# Designing a minibinder against a DUF1488 family protein

The target, a DUF1488 family protein from Paraburkholderia: MSSIPLIWAAVPHNSDGVVFQIQLGRGLQRFHVSRRVLEDVFGLERKASDARQLELFYVHEQRILARASAKRSLASSATVSLQATDFGVSNDRERWERPSGIAHGLM

The starting design, an 88-residue minibinder: MSEEDLKEAKELISKIIELVKEIREELKSFDKDTPEEEVEDKRAEWGSKFYEYLSKLRDLGFISDETKAFLLRKFAKFIEYLARKYRQ

Co-folded model of the target and the binder:
Amino acid sequence: MSSIPLIWAAVPHNSDGVVFQIQLGRGLQRFHVSRRVLEDVFGLERKASDARQLELFYVHEQRILARASAKRSLASSATVSLQATDFGVSNDRERWERPSGIAHGLM
Amino acid sequence: MSEEDLKEAKELISKIIELVKEIREELKSFDKDTPEEEVEDKRAEWGSKFYEYLSKLRDLGFISDETKAFLLRKFAKFIEYLARKYRQ
């Protein structure tokens, strides 16, 4: 099985998580996983350094890249933000039933 | 493996070496005043070139898909490390 190609990853100047780009079939797609998502999903400590954010990103790289590739935007080169729900973490603020009108394909 | 394939692989390796030299020189020119968007665009440019060269080496049979993915990851980490070092 081939790995999803990671082209680059970095912490932006505002220290809000990790911005990264992967090769997807026809081109490149840029993604952002926020500090909040790293905290809520991956256990990042509060006020963690940029280096720590990158470390945690790489520890979970395979899962993050797999979920990013499943969420890609086909119509735009804009950065796609990953949410906690993209990793199967329920959000108490979401009152909606999980995709009751949508087939199982997102699982 | 043909002699033409070996010659092409040597050219690709030379292009990789030149790319690394270019990256080092450009990173030295970046400072705290360099717009973040400009740095991100250069990272995309460098990473895409490296990906292209590795893909051609894979197509020629010199490296596997797994080796290509590994080298891309090491390259991304290396460039990020250098970029952070020079901007501090």

The site combines target strand residues such as I7, W8 and A10, loop residues such as P5 and H13, and a helical surface bearing D50, L54 and Y58. The binder meets it with helices 2 and 3, and every mutation below is in the binder. All structures and binding effects here come from computation, and none has been measured in a laboratory.

## Trial 1

Q: What does Y51F, in helix 2, do to the starting design?

A: It is predicted to strengthen binding. Both rings lie against target P5, I7 and Q23, so the contacts alone do not explain the gain. Losing the hydroxyl may suit this largely nonpolar patch. Y51F is carried forward.

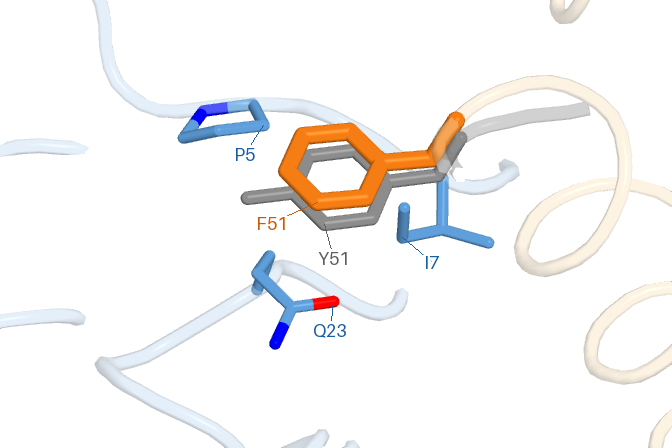
Y51F beside target P5, I7 and Q23, with the old side chain gray, the new one orange and target residues blue. The close-ups each come from a single predicted structure, whose polar contacts are dashed; the text follows the consensus of the predictions, so the two can differ.

## Trial 2

Q: How does R43K, in helix 2, compare with the best design so far?

A: Predicted affinity is far lower. Arginine rests against target W8, whereas the lysine variant has no reliable docking position. In this arrangement, arginine's flat, charged end may suit the tryptophan ring better than lysine's amine. R43 stays.

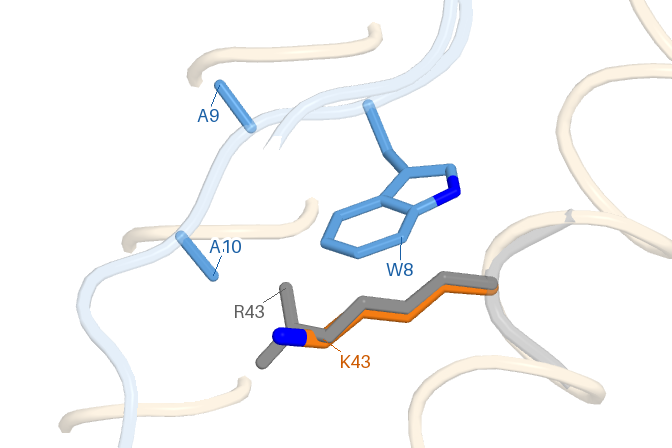
R43K overlaid on the earlier design's pose, near target W8, A9 and A10.

## Trial 3

Q: What happens when R43K in helix 2 is combined with F70E, K77F and E80L in helix 3?

A: The design is predicted to bind far better, and it sits differently on the target. Binder K77 lay against target Y58, while F77 covers A51, L54, E55 and Y58. Binder E80 met target A10 and L54, while L80 meets V11, D50 and A51. K43 only grazes target A10 and V11, and position 70 has no consistent contact before or after.

With the shift, binder A44 settles on target W8 and A76 on Y58. Binder E36 leaves target P12, and E40 loses both its contact with W8 and its salt bridge to R30.

Replacing charges with nonpolar side chains against the target helix plausibly helps, but no single mutation can be credited. R43K, predicted to be damaging in trial 2, is accommodated in this new setting. All four mutations are kept.

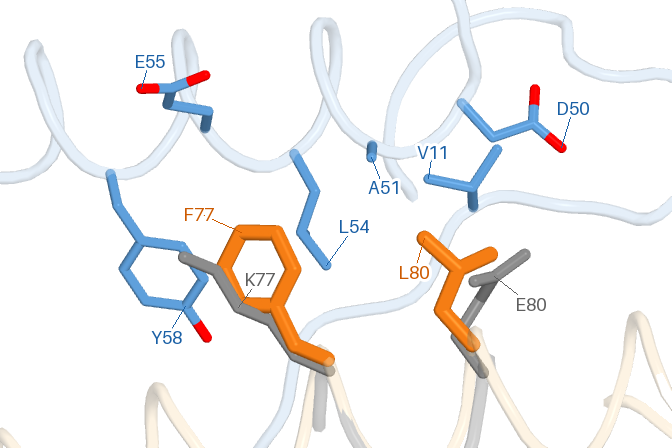
E80L and K77F, with the old binder overlaid on the new pose, beside target V11, D50, A51, L54, E55 and Y58.

## Trial 4

Q: What is the effect of D65V, in helix 3?

A: It is predicted to be tolerated, with essentially no change. Neither aspartate nor valine touches the target consistently, which probably explains why the charge matters little here. D65 remains.

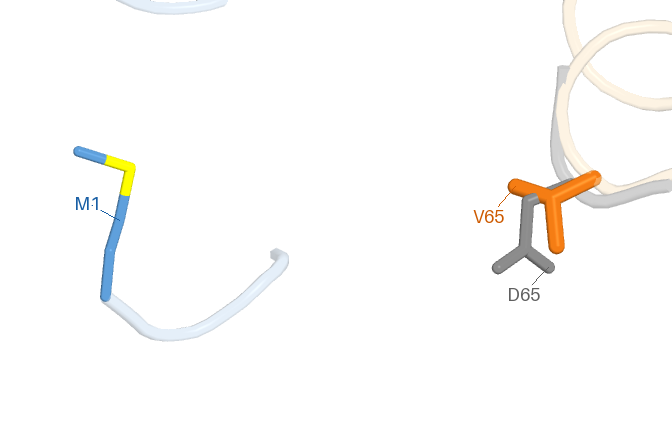
D65V, shown with target M1.

## Trial 5

Q: How does the design respond to A76K, in helix 3?

A: The predicted effect is strongly negative. Alanine fits against target Y58, but with lysine the model cannot place the binder with confidence. A long, charged side chain probably lacks room where the two proteins approach so closely. A76 is retained.

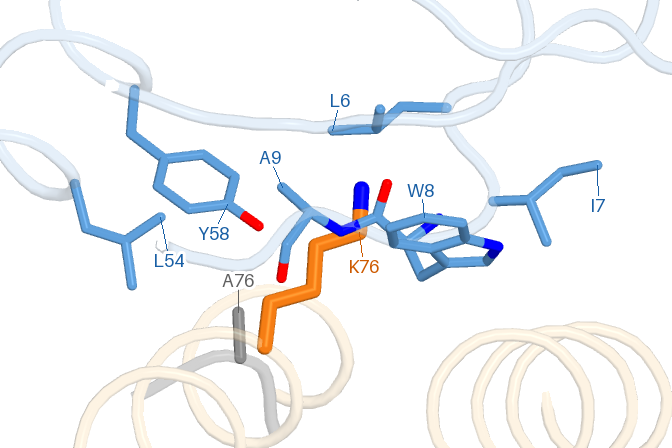
A76K overlaid on the earlier design's pose, among target L6, I7, W8, A9, L54 and Y58.

## Trial 6

Q: What does L72W, in helix 3, do?

A: It is predicted to weaken binding greatly. Leucine only brushes target L6, I7 and Y58, and tryptophan leaves the binder without a dependable pose. Light contact need not mean spare space, and the double ring may be too bulky. L72 stays.

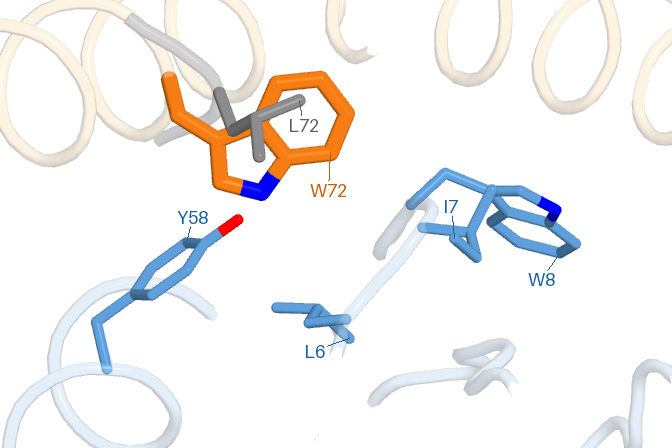
L72W near target L6, I7, W8 and Y58.

## Trial 7

Q: How does F51W, in helix 2, fare?

A: Predicted affinity is about the same. Phenylalanine now lies on target P5, L6 and I7, while tryptophan keeps I7 and exchanges the other two for Q23. This patch seems able to take a larger ring, though without benefit. The best design so far keeps F51.

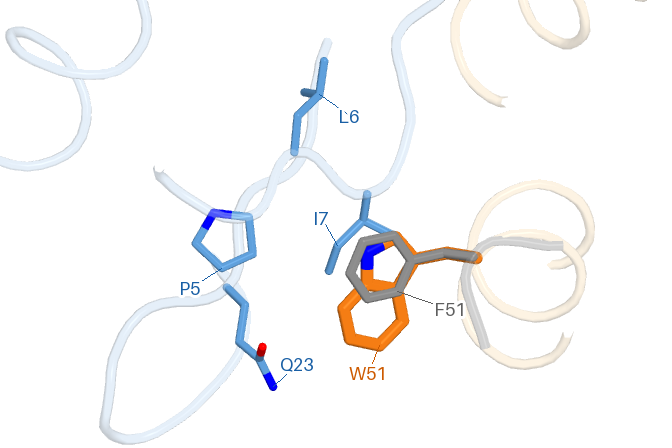
F51W beside target P5, L6, I7 and Q23.

## Trial 8

Q: What follows from E36K and F51A in helix 2, together with A76M and R87M in helix 3?

A: The combination is predicted to be very damaging. Beforehand, binder E36 rests on target H13, F51 on P5, L6 and I7, and A76 on Y58, while R87 just reaches H13. Afterwards, no convincing complex is found. Removing the ring at 51 and crowding position 76 are both plausible causes, but the trial cannot separate the four mutations. None is kept.

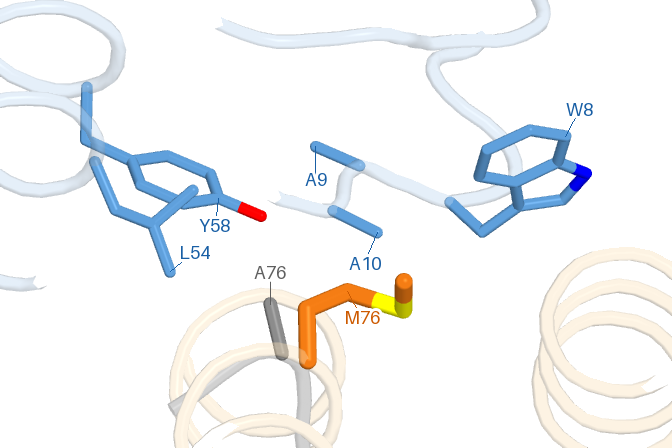
A76M overlaid on the earlier design's pose, near target W8, A9, A10, L54 and Y58.

## Trial 9

Q: What happens with F77L, in helix 3?

A: The variant is predicted to bind much worse. Leucine still meets target A51 and L54 but loses phenylalanine's contacts with E55 and Y58. Being nonpolar is apparently not enough, and the ring's breadth may be needed to span this face of the target helix. F77 remains.

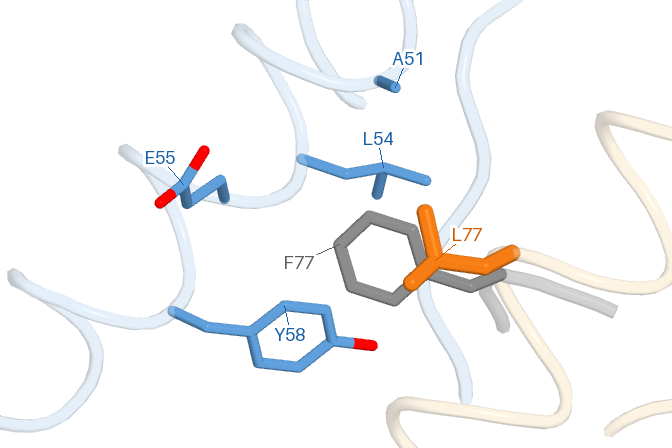
F77L against target A51, L54, E55 and Y58.

## Trial 10

Q: How does G47F, in helix 2, affect the design?

A: Predicted affinity falls sharply. Glycine lightly touches target I7 and W8, and phenylalanine presses on W8. That contact looks attractive, so it does not itself explain the loss. Glycine's lack of a side chain may let helix 2 lie close to the target strand. G47 is retained.

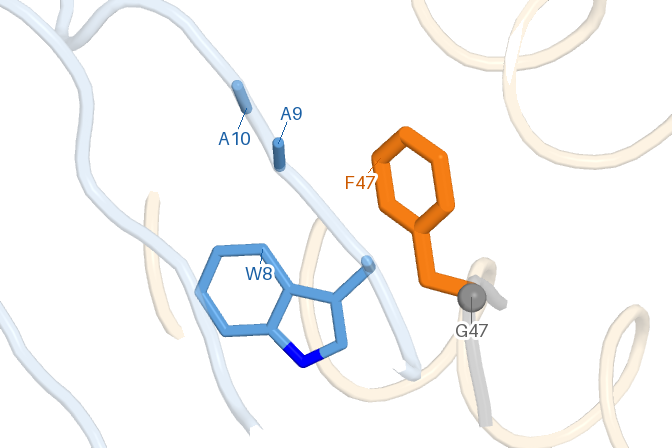
G47F beside target W8, A9 and A10.

## Trial 11

Q: What is the result of F77S, in helix 3?

A: It is predicted to weaken binding severely. The ring spanning target A51, L54, E55 and Y58 gives way to a small polar group, and the binder's placement becomes uncertain. Together with F77L, this suggests that the ring anchors the present pose. F77 stays.

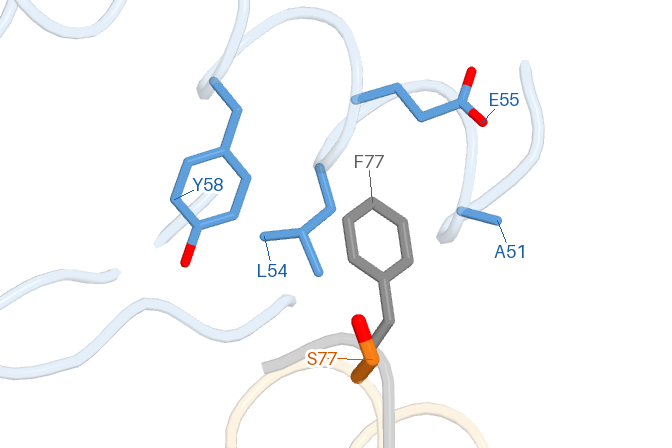
F77S with target A51, L54, E55 and Y58.

## Trial 12

Q: What does E36P, in helix 2, do?

A: The predicted effect is positive. Glutamate and proline both rest on target H13, so no new partner accounts for the gain. Proline often suits the first turn of a helix and may steady this end of helix 2 beside the target loop. E36P joins the best design so far.

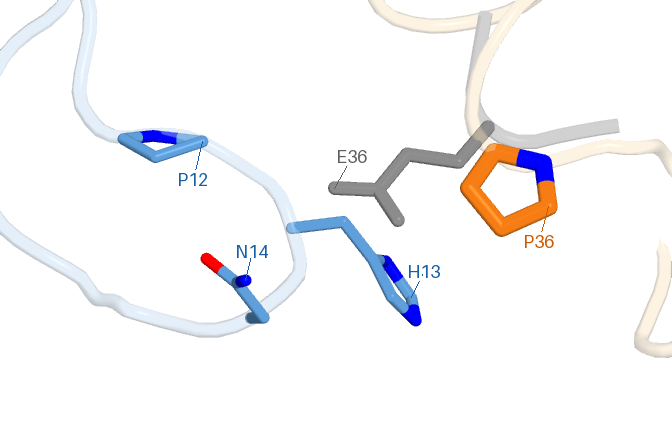
E36P near target P12, H13 and N14.

## Trial 13

Q: How does F51M, in helix 2, compare?

A: Predicted affinity is lower. Methionine keeps target I7 but gives up P5 and L6. Tryptophan lost the same partners without a predicted penalty, but it also reached Q23. A broad ring therefore seems to cover this patch better than a flexible chain. F51 is kept.

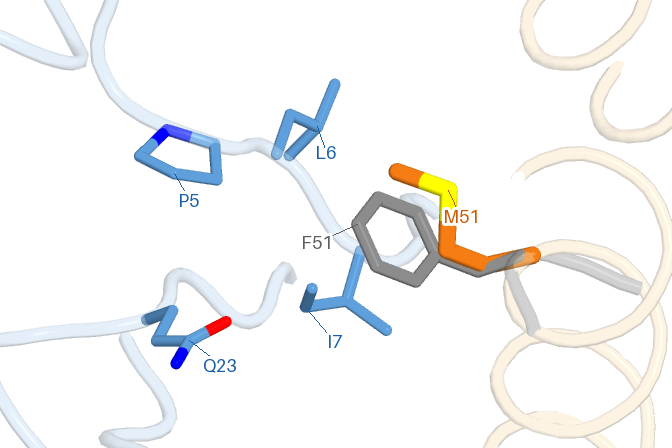
F51M beside target P5, L6, I7 and Q23.

## Trial 14

Q: What is the effect of A76V, in helix 3?

A: The variant is predicted to bind worse. Valine meets target A9 and L54 in place of Y58. Elsewhere, binder K43 loses the hydrogen bond it makes to the backbone of target V11 in the best design so far. Even modest extra bulk seems to disturb the fit, in keeping with the lysine and methionine variants. A76 remains.

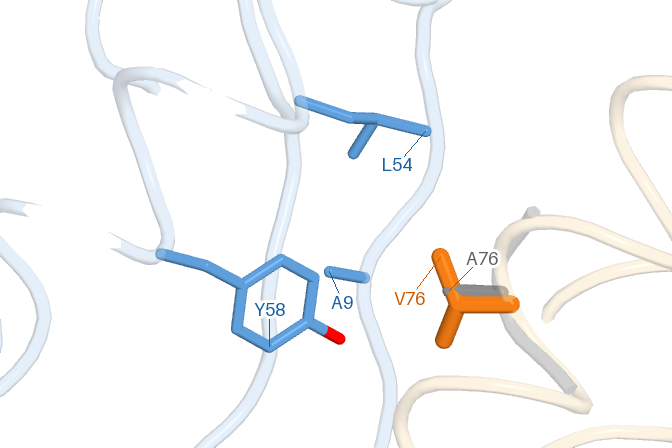
A76V among target A9, L54 and Y58.

## Trial 15

Q: How does the design respond to R73K, in helix 3?

A: The predicted effect is neutral. Arginine and lysine both lie against target Y58, suggesting that either long, positively charged side chain can serve beside this ring. With nothing gained, R73 stays.

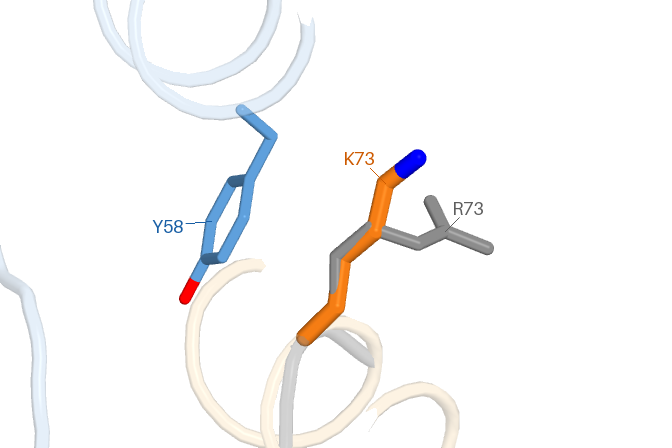
R73K next to target Y58.

## Trial 16

Q: What happens with L80Q, in helix 3?

A: It is predicted to weaken binding. Leucine sits among target V11, D50, A51 and L54, while glutamine keeps only D50 and L54. A new contact between binder E66 and target M1 does not make up the difference. The polar amide is probably a poorer match for these mostly nonpolar neighbours. L80 is retained.

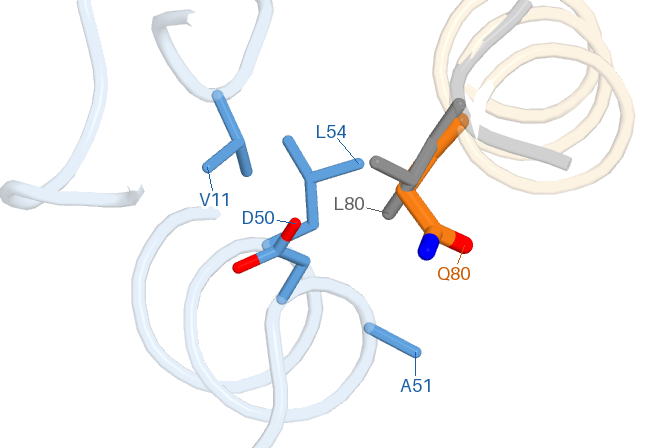
L80Q among target V11, D50, A51 and L54.

## Trial 17

Q: What does K43S, in helix 2, do?

A: It is predicted to be highly damaging. Lysine donates a hydrogen bond to the backbone of target V11, whereas serine merely skims W8 and A10. Binder E40 also loses its hydrogen bond to the backbone of target H13. Serine is probably too short to hold this loop in the present pose. K43 stays.

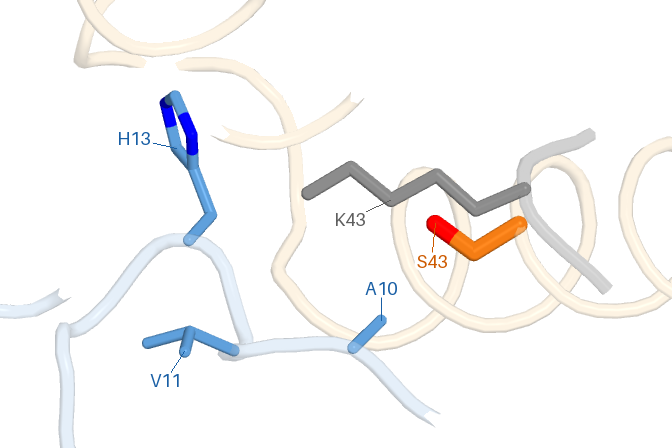
K43S near target A10, V11 and H13.

## The final design

The best design overall comes from trial 12. It carries E36P, R43K, Y51F, F70E, K77F and E80L, has a confidently modelled interface, and is predicted to bind far better than the starting design.

Its sequence: MSEEDLKEAKELISKIIELVKEIREELKSFDKDTPPEEVEDKKAEWGSKFFEYLSKLRDLGFISDETKAELLRKFAFFILYLARKYRQ

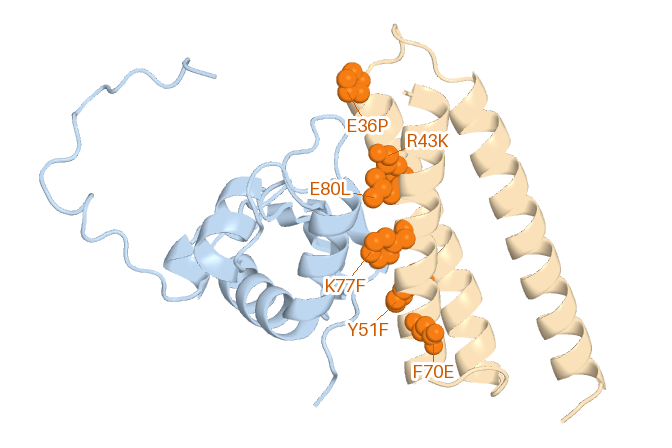
The whole final complex, with the target pale blue, the binder pale orange and side chains that differ from the start as orange spheres.

## What this target wants from a binder

The predictions favor nonpolar cover for the target helix: a broad ring at binder position 77 across target A51, L54, E55 and Y58, and leucine at 80 beside V11, A51 and L54. They also favor a ring at binder 51 over the patch around target I7, with phenylalanine ahead of tyrosine and tryptophan comparable to phenylalanine. At binder 73, arginine or lysine serves against target Y58.

Along the target loop, the favored pose has proline at binder 36 against H13 and lysine at 43 reaching the backbone of V11, although that lysine was unfavorable before the pose changed. Binder E40 bonds to the backbone of target H13, and binder D41 and R84 form salt bridges with target R30 and D50, respectively, but these three positions were never varied.

The predictions argue against added bulk at binder G47, L72 and A76, against shrinking F77 or K43, and against methionine at 51 or glutamine at 80.